# Sequence variants of a minibinder against the dehydrogenase YdfG

Target, the NADP-dependent 3-hydroxy acid dehydrogenase YdfG from Gammaproteobacteria: MNILITGATSGIGEQLAIKYAQQGNTVIACGRNLEKLAELEKHTNIKACQFDATDLKDIKQATLGFTAFDKVILNAGNCEYVDDARNFDSALFERVISVNLLAMGYCLEALLPKISTGGQLVLVSSSVTYLPLPRSEAYGASKAGVSYLAKSLAIDLNDVDVTLVHPGFVKTPLTDKNDFPMPMAVTATEAADYMIKGINKRRKEVHFPYRFTLILKALRILPLPLWLRLAKGLAR

Starting design, a 72-residue minibinder: QRPLLTFFAGSPEDAKKIEELMEAFEADPEAFVAGDDDDGEDGEEERRAAIFHLYHFFFFARLFSKLDRLLA

A model of the two together, with the target as the first chain:
Amino acid sequence: MNILITGATSGIGEQLAIKYAQQGNTVIACGRNLEKLAELEKHTNIKACQFDATDLKDIKQATLGFTAFDKVILNAGNCEYVDDARNFDSALFERVISVNLLAMGYCLEALLPKISTGGQLVLVSSSVTYLPLPRSEAYGASKAGVSYLAKSLAIDLNDVDVTLVHPGFVKTPLTDKNDFPMPMAVTATEAADYMIKGINKRRKEVHFPYRFTLILKALRILPLPLWLRLAKGLAR
Amino acid sequence: QRPLLTFFAGSPEDAKKIEELMEAFEADPEAFVAGDDDDGEDGEEERRAAIFHLYHFFFFARLFSKLDRLLA
Repeated sequence: MNILITGATSGIGEQLAIKYAQQGNTVIACGRNLEKLAELEKHTNIKACQFDATDLKDIKQATLGFTAFDKVILNAGNCEYVDDARNFDSALFERVISVNLLAMGYCLEALLPKISTGGQLVLVSSSVTYLPLPRSEAYGASKAGVSYLAKSLAIDLNDVDVTLVHPGFVKTPLTDKNDFPMPMAVTATEAADYMIKGINKRRKEVHFPYRFTLILKALRILPLPLWLRLAKGLAR
Repeated sequence: QRPLLTFFAGSPEDAKKIEELMEAFEADPEAFVAGDDDDGEDGEEERRAAIFHLYHFFFFARLFSKLDRLLA
């Protein structure tokens, strides 16, 4: 199959690109970092595609030579936390919204017409959208927009299956340094395995690890005033 | 007894470790995630993402500790 992946130069996206290529798929690995893309292109079935996802013209130009995708996986994003909500940083907010949400719209304009009938669109959101959390005003808002966008597309698209992904915690190198116990987290390799399984089954929603994401789904049943009371007590 | 925090942590020993690490993280988040060879824009982005996830991880640790006390 022909598979395009954004955010392919690190983390989950990198593991997705490698694993799908190892399964015999042709993978178009997209990102900004030319050096990391060159490393990926050493794999037999991976082709590099460099673009800035916040620049629609750049996306269109870089993808001109590609047609007829079986899967498009929109995985690119960033995480920035709000340090002091009373002194709100609108530049941070704009930057996060641009990378995580507006770029989805640009990629959809450029790439959705190139998805074959019976193909698949995958949008990567976050389990942060299940429940409002501190310091996530920008990130949470951006990912909530992605989740709503995916759900609306799933209603409107009849010839393309839409899969919405809500990842939980993914392990970082810091855990190796401090012997930090994170049993609610998965490695990037494990996250990619969860995603490939759910994507290949054409599931409408993929979320992992269930031990964590189901807790969030349960907590979202609480009325907002009760959740806010609990969460504010913890922020002190 | 802290059943919810222990469930979150995976064991009573790990629950105690998480509480100790929480104090270190709160004192200096940047030092907590610092790497010896992290430089450039990619290294800074990775550290900020790690701090973001740790804020949420420790938030849930505190939530489960509070729920244990409320349900006791």

The site was built largely from target loops. The binder's helix 4 ran from target Cys79, Tyr81 and Tyr139, past Leu133, Phe169 and Phe180, to Trp227 and Leu234 near the target's C-terminus. Helix 1 lay against target Met184 and Ile215, and helix 2 against target Phe180 and Pro181. All structures and effects on binding were computed rather than measured.

Each trial was compared with the working design, the best sequence up to that point. Mutations always refer to the binder.

## 1. F52Y+F57Y

F52Y+F57Y raised predicted affinity, and the variant became the working design. Both helix 4 rings kept their packing, residue 52 against target Cys79, Tyr81, Ser136 and Tyr139, and residue 57 against target Phe169, Phe180 and Met182. Tyr52 added a hydrogen bond to target Ser136, and Tyr57 bonded to the backbone of target Pro181. This trial alone could not assign the gain to either hydroxyl.

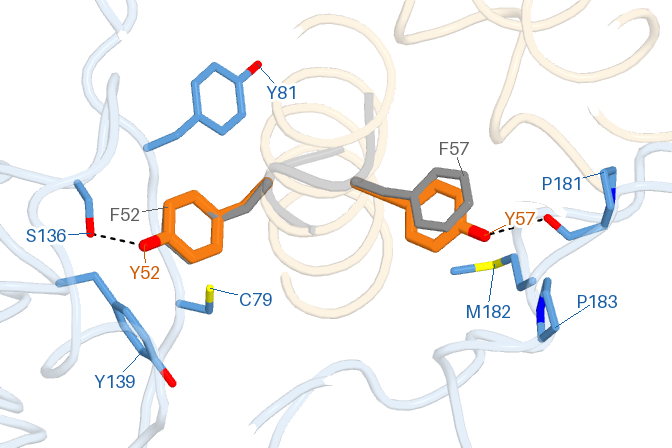
F52Y+F57Y, with old side chains in gray, new ones in orange, and target residues including Tyr81, Ser136 and Pro181 in blue. In every panel, a dashed line is a polar contact in that particular model; a bond that most other predictions lack is treated as absent in the text.

## 2. A9F+K66L

A9F+K66L had a large negative predicted effect and was discarded. In helix 1, Phe9 only grazed target Pro183, much as alanine had. In helix 4, Leu66 lay against target Leu234 like the lysine before it, but without a charged tip. These modest contact changes did not explain the size of the loss or show which mutation caused it.

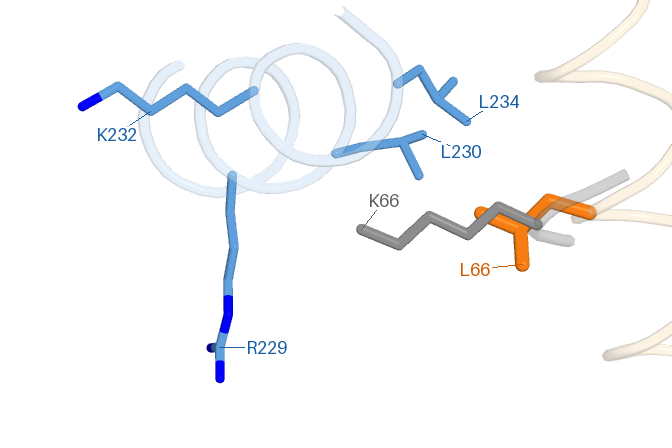
K66L beside target Arg229, Leu230, Lys232 and Leu234.

## 3. F7W+L63S

With F7W+L63S, predicted affinity was lower, and neither mutation was kept. Trp7 in helix 1 preserved the phenylalanine's contacts with target Met184 and Ile215. Leu63 in helix 4 had spanned target Trp227 and Leu234, whereas serine reached only the latter. A small polar residue plausibly suited this hydrophobic patch poorly, although a cost from Trp7 could not be excluded.

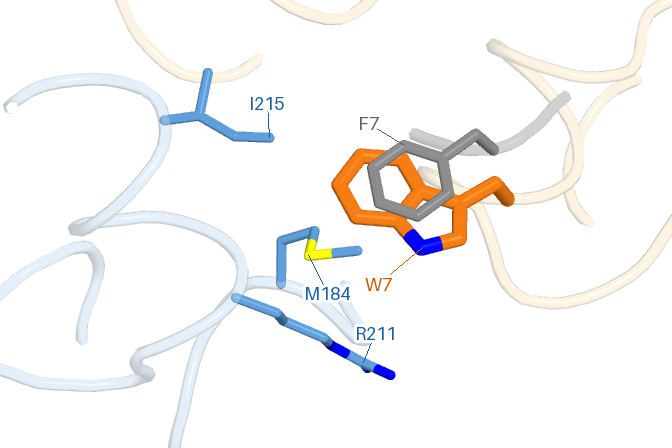
F7W with target Met184, Arg211 and Ile215.

## 4. L67H

L67H sharply lowered predicted affinity and was rejected. Leu67, late in helix 4, had made only glancing contact with target Leu230, and the variant could not be placed reliably on the target. Histidine is more polar and less helix-favoring than leucine, so it may have disturbed this end of the helix.

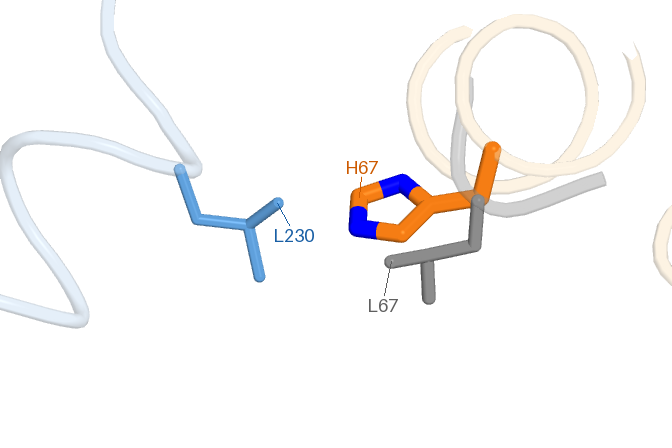
L67H laid onto the earlier design's pose, next to target Leu230.

## 5. K66W

For K66W, the predicted effect was strongly negative, so lysine stayed. Lys66 had rested against target Leu234, while the tryptophan variant gave no dependable binding geometry. Together with trial 2, this suggested that a flexible, charged side chain suited the position better than a hydrophobic one.

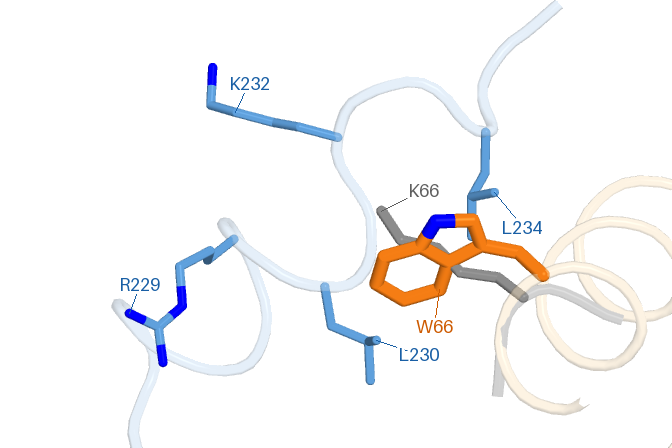
K66W superimposed on the earlier design's pose, with target Arg229, Leu230, Lys232 and Leu234.

## 6. D37I

D37I gave lower predicted affinity and was set aside. Asp37, in a binder loop, had no persistent target partner, whereas isoleucine reached target Leu174. Binder Arg47 lost its own contact with that leucine, and binder Lys17 lost a salt bridge to target Asp179. The new hydrophobic contact may therefore have come at the expense of existing interactions.

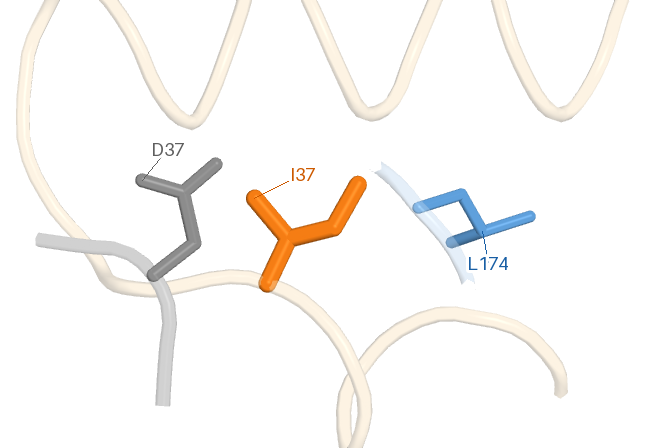
D37I and target Leu174.

## 7. F7L+F58Y

F7L+F58Y left predicted affinity about the same, and the working design was retained. Phe7 had covered target Met184 and Ile215, but leucine only brushed Met184. Tyr58 in helix 4 likewise made less contact with target Phe180 than phenylalanine had. New interactions elsewhere, including a backbone hydrogen bond between binder Ala34 and target Leu174, may have compensated.

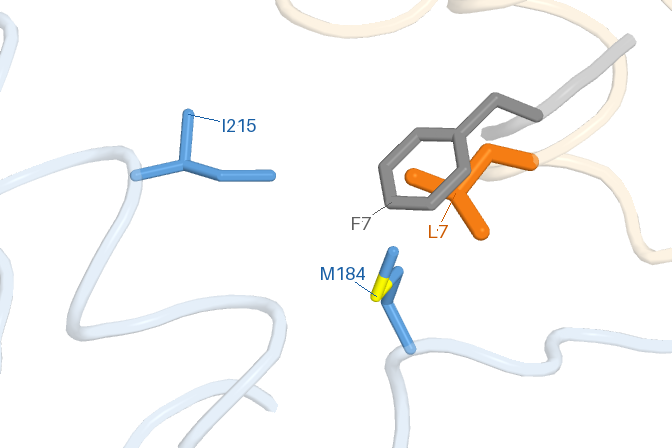
F7L near target Met184 and Ile215.

## 8. D14N

The predicted effect of D14N was positive, and the mutation was carried forward. Both aspartate and asparagine at this helix 2 position sat against target Pro181, where a neutral amide is probably easier to bury than a charge. Elsewhere, binder Tyr57 and Lys66 gained hydrogen bonds to the backbones of target Met184 and Leu230, respectively, so a small shift of the whole binder may also have contributed.

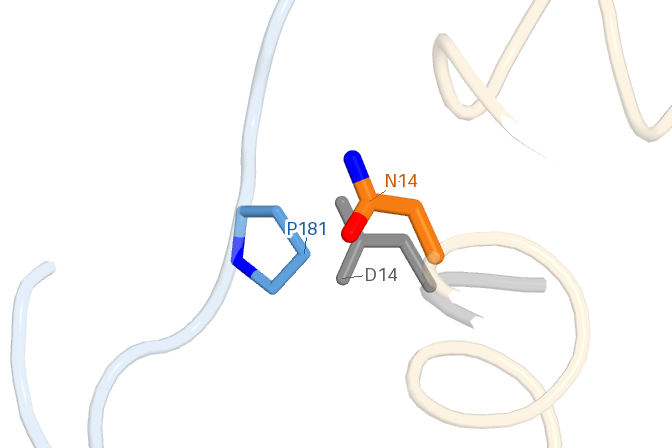
D14N beside target Pro181.

## 9. G10M

G10M reduced predicted affinity and was not kept. Gly10, in the loop between binder helices 1 and 2, had scarcely reached target Pro183, and methionine made fuller contact with it. The added packing did not account for the result. The loop may need the backbone freedom of glycine.

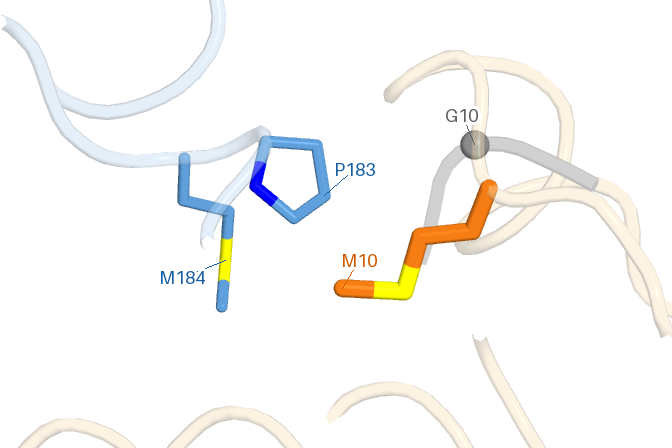
G10M with target Pro183 and Met184.

## 10. E45L

E45L made little difference to predicted affinity and was not adopted. Glu45, early in helix 4, had no consistent contact with the target, and leucine merely skimmed target Asn78. The position appeared too peripheral for a hydrophobic side chain to bury useful surface.

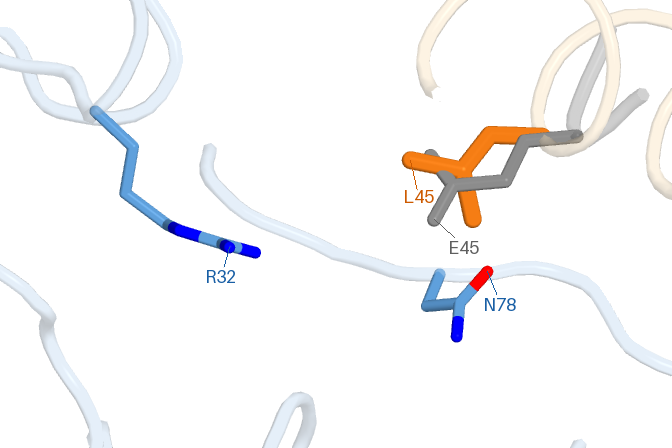
E45L near target Arg32 and Asn78.

## 11. G10W+Y52L

After G10W+Y52L, predicted affinity was far lower, and both mutations were dropped. No reliable pose was obtained. Leucine removed the ring that had fitted among target Cys79, Tyr81, Arg135 and Tyr139, along with the hydroxyl bonded to target Ser136. Tryptophan replaced the loop glycine near target Pro183, where methionine had already been unfavorable. Either change could have been responsible.

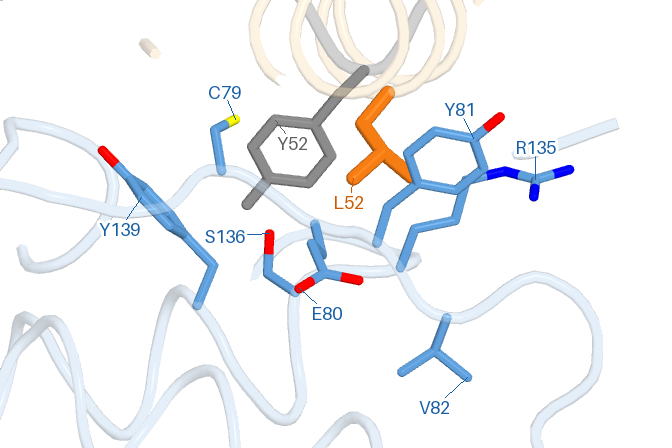
Y52L laid onto the earlier design's pose, among target residues including Cys79, Tyr81, Ser136 and Tyr139.

## 12. Y52F

Y52F, a return to the starting residue, gave higher predicted affinity and entered the working design. Phenylalanine kept the packing against target Cys79, Tyr81, Arg135 and Tyr139, and touched target Ser136 without hydrogen bonding to it. The tyrosine's bond may not have repaid the cost of burying a hydroxyl. By inference, the gain in trial 1 probably came from F57Y.

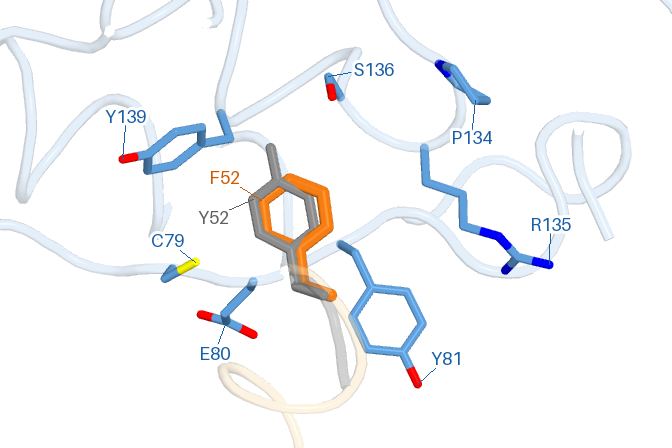
Y52F among target residues including Cys79, Tyr81, Arg135, Ser136 and Tyr139.

## 13. H53Q+F58V

H53Q+F58V had a positive predicted effect, and both helix 4 mutations were kept. His53 had made only marginal contact with target Cys79 and Phe169. Glutamine settled against Phe169 and formed a hydrogen bond to the backbone of target Val170, while Val58 gave up most of the phenylalanine's contact with target Phe180. A flexible amide reaching the loop backbone was a plausible source of the gain, but the mutations were not tested separately.

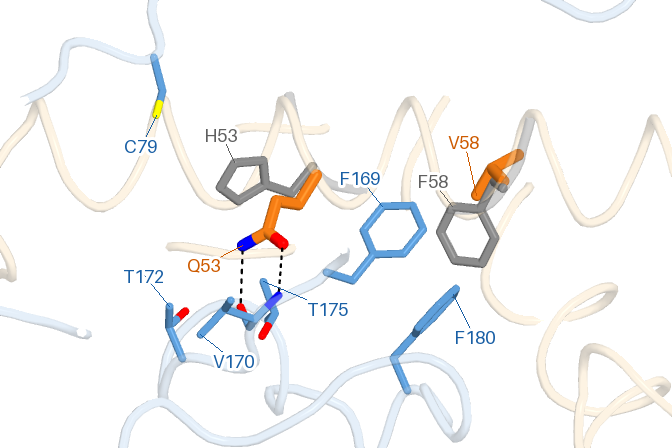
H53Q+F58V with target residues including Phe169, Val170 and Phe180.

## 14. F8N

F8N caused a large fall in predicted affinity and was rejected. Phe8 in helix 1 had lain against target Met184 and Phe212, whereas asparagine held no lasting contact. Binder Phe7 also lost target Ile215, and binder Tyr57 exchanged its backbone partner from target Met184 to Pro181. The ring probably both covered a hydrophobic patch and helped position nearby side chains.

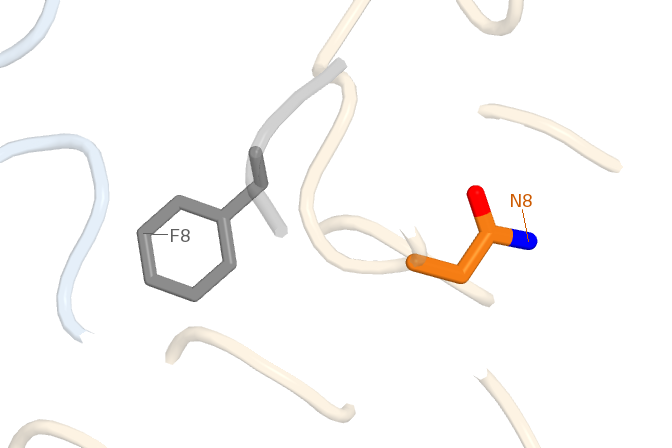
F8N, with the old binder laid onto the new pose and no target residue near enough to draw.

## 15. Y57F

Y57F, which restored the starting residue, lowered predicted affinity, so tyrosine remained. Phenylalanine still met target Phe169, Phe180 and Met182, but lost both the packing against target Met184 and the hydrogen bond to its backbone. Because only the hydroxyl was removed, the result supported a useful polar interaction here, in contrast to binder position 52.

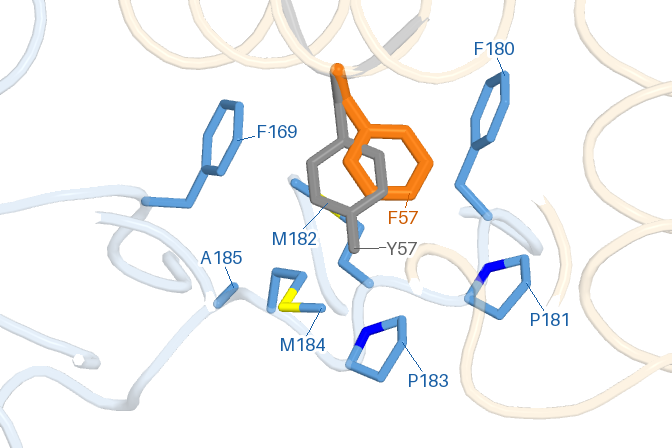
Y57F beside target Phe169 and the target loop from Phe180 to Ala185.

## 16. E46R+H56Q

The predicted effect of E46R+H56Q was about neutral, and the pair was not carried forward. Residue 46 in helix 4 remained at the fringe of the site, near target Leu174, despite its reversed charge. Gln56 reproduced the histidine's packing against target Leu133 and Phe169 and its hydrogen bond to target Ser136, though not the bond to the backbone of target Pro134. Glutamine appeared to fill most of the same role.

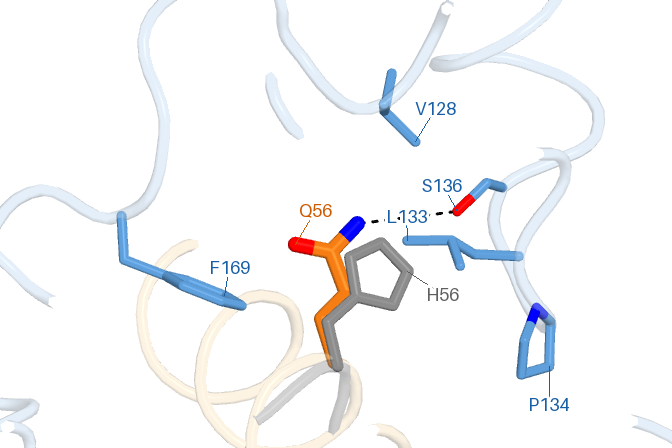
H56Q with target Val128, Leu133, Pro134, Ser136 and Phe169.

## 17. F7L+R48N

With F7L+R48N, predicted affinity was essentially unchanged, and the working design stood. Leu7 again lost target Ile215 and kept only a trace of contact with target Met184. In helix 4, the shorter Asn48 largely withdrew from target Glu80 and Tyr81, against which arginine had rested. Neither set of contacts seemed essential.

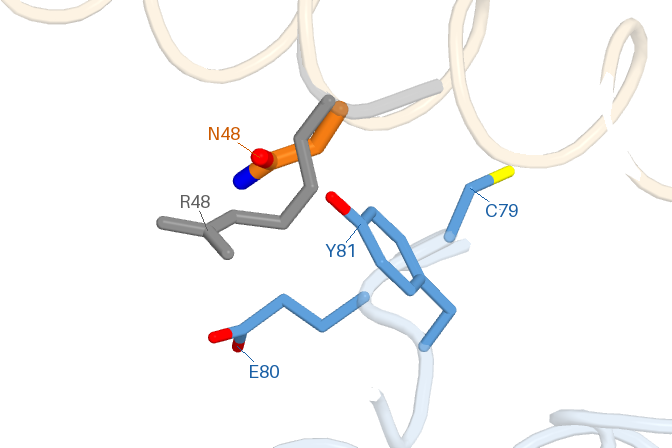
R48N near target Cys79, Glu80 and Tyr81.

## 18. A9F

A9F alone produced no clear change in predicted affinity and was not kept. Alanine had hardly touched target Pro183, while phenylalanine engaged both it and target Pro181. Binder Phe7, however, lost target Met184 and Ile215, suggesting that helix 1 traded contacts. The result pointed to K66L as the likelier cause of the loss in trial 2, although the working design had changed since then.

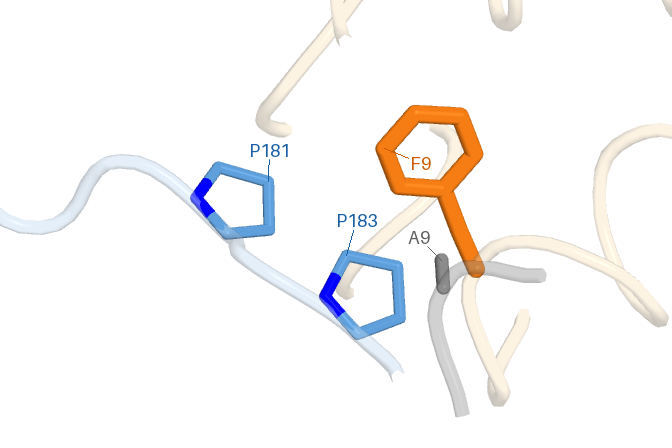
A9F beside target Pro181 and Pro183.

## Final design and target preferences

The best design overall came from trial 13. It differed from the start by D14N+H53Q+F57Y+F58V, had much higher predicted affinity, and formed a confidently modelled interface.

Final sequence: QRPLLTFFAGSPENAKKIEELMEAFEADPEAFVAGDDDDGEDGEEERRAAIFQLYHYVFFARLFSKLDRLLA

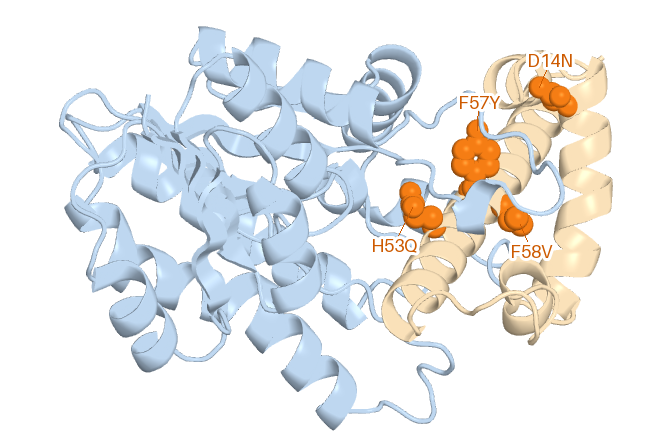
The final complex, with the target in pale blue, the binder in pale orange, and side chains that differ from the start as orange spheres.

The predictions favored a hydrophobic face on helix 4, with polar groups placed to reach the backbone of target loops. Binder position 52 did best as phenylalanine beside target Tyr81 and Tyr139, and position 57 as tyrosine bonded to the backbone of target Met184. Gln53, bonded to target Val170, was favored in combination with Val58. Lysine was preferred at position 66, where it bonded to the backbone of target Arg229 and Leu230. Leucine was favored at 67, beside target Leu230, and probably at 63, beside target Trp227. Binder Phe59 and Phe60 lay against target Leu133 and neighboring hydrophobic residues but were never varied, while position 56 accepted either histidine or glutamine as a partner for target Ser136.

Outside helix 4, the predictions favored binder Phe8 against target Met184 and Phe212, glycine at position 10, and neutral Asn14 against target Pro181. Across the binder, positions 7, 9, 45, 46, 48 and 58 appeared more tolerant. The predictions argued against polar replacements at 8, 67 and probably 63, hydrophobic replacements at 66, and large hydrophobic residues at loop positions 10 and 37, even where these made new contacts with the target.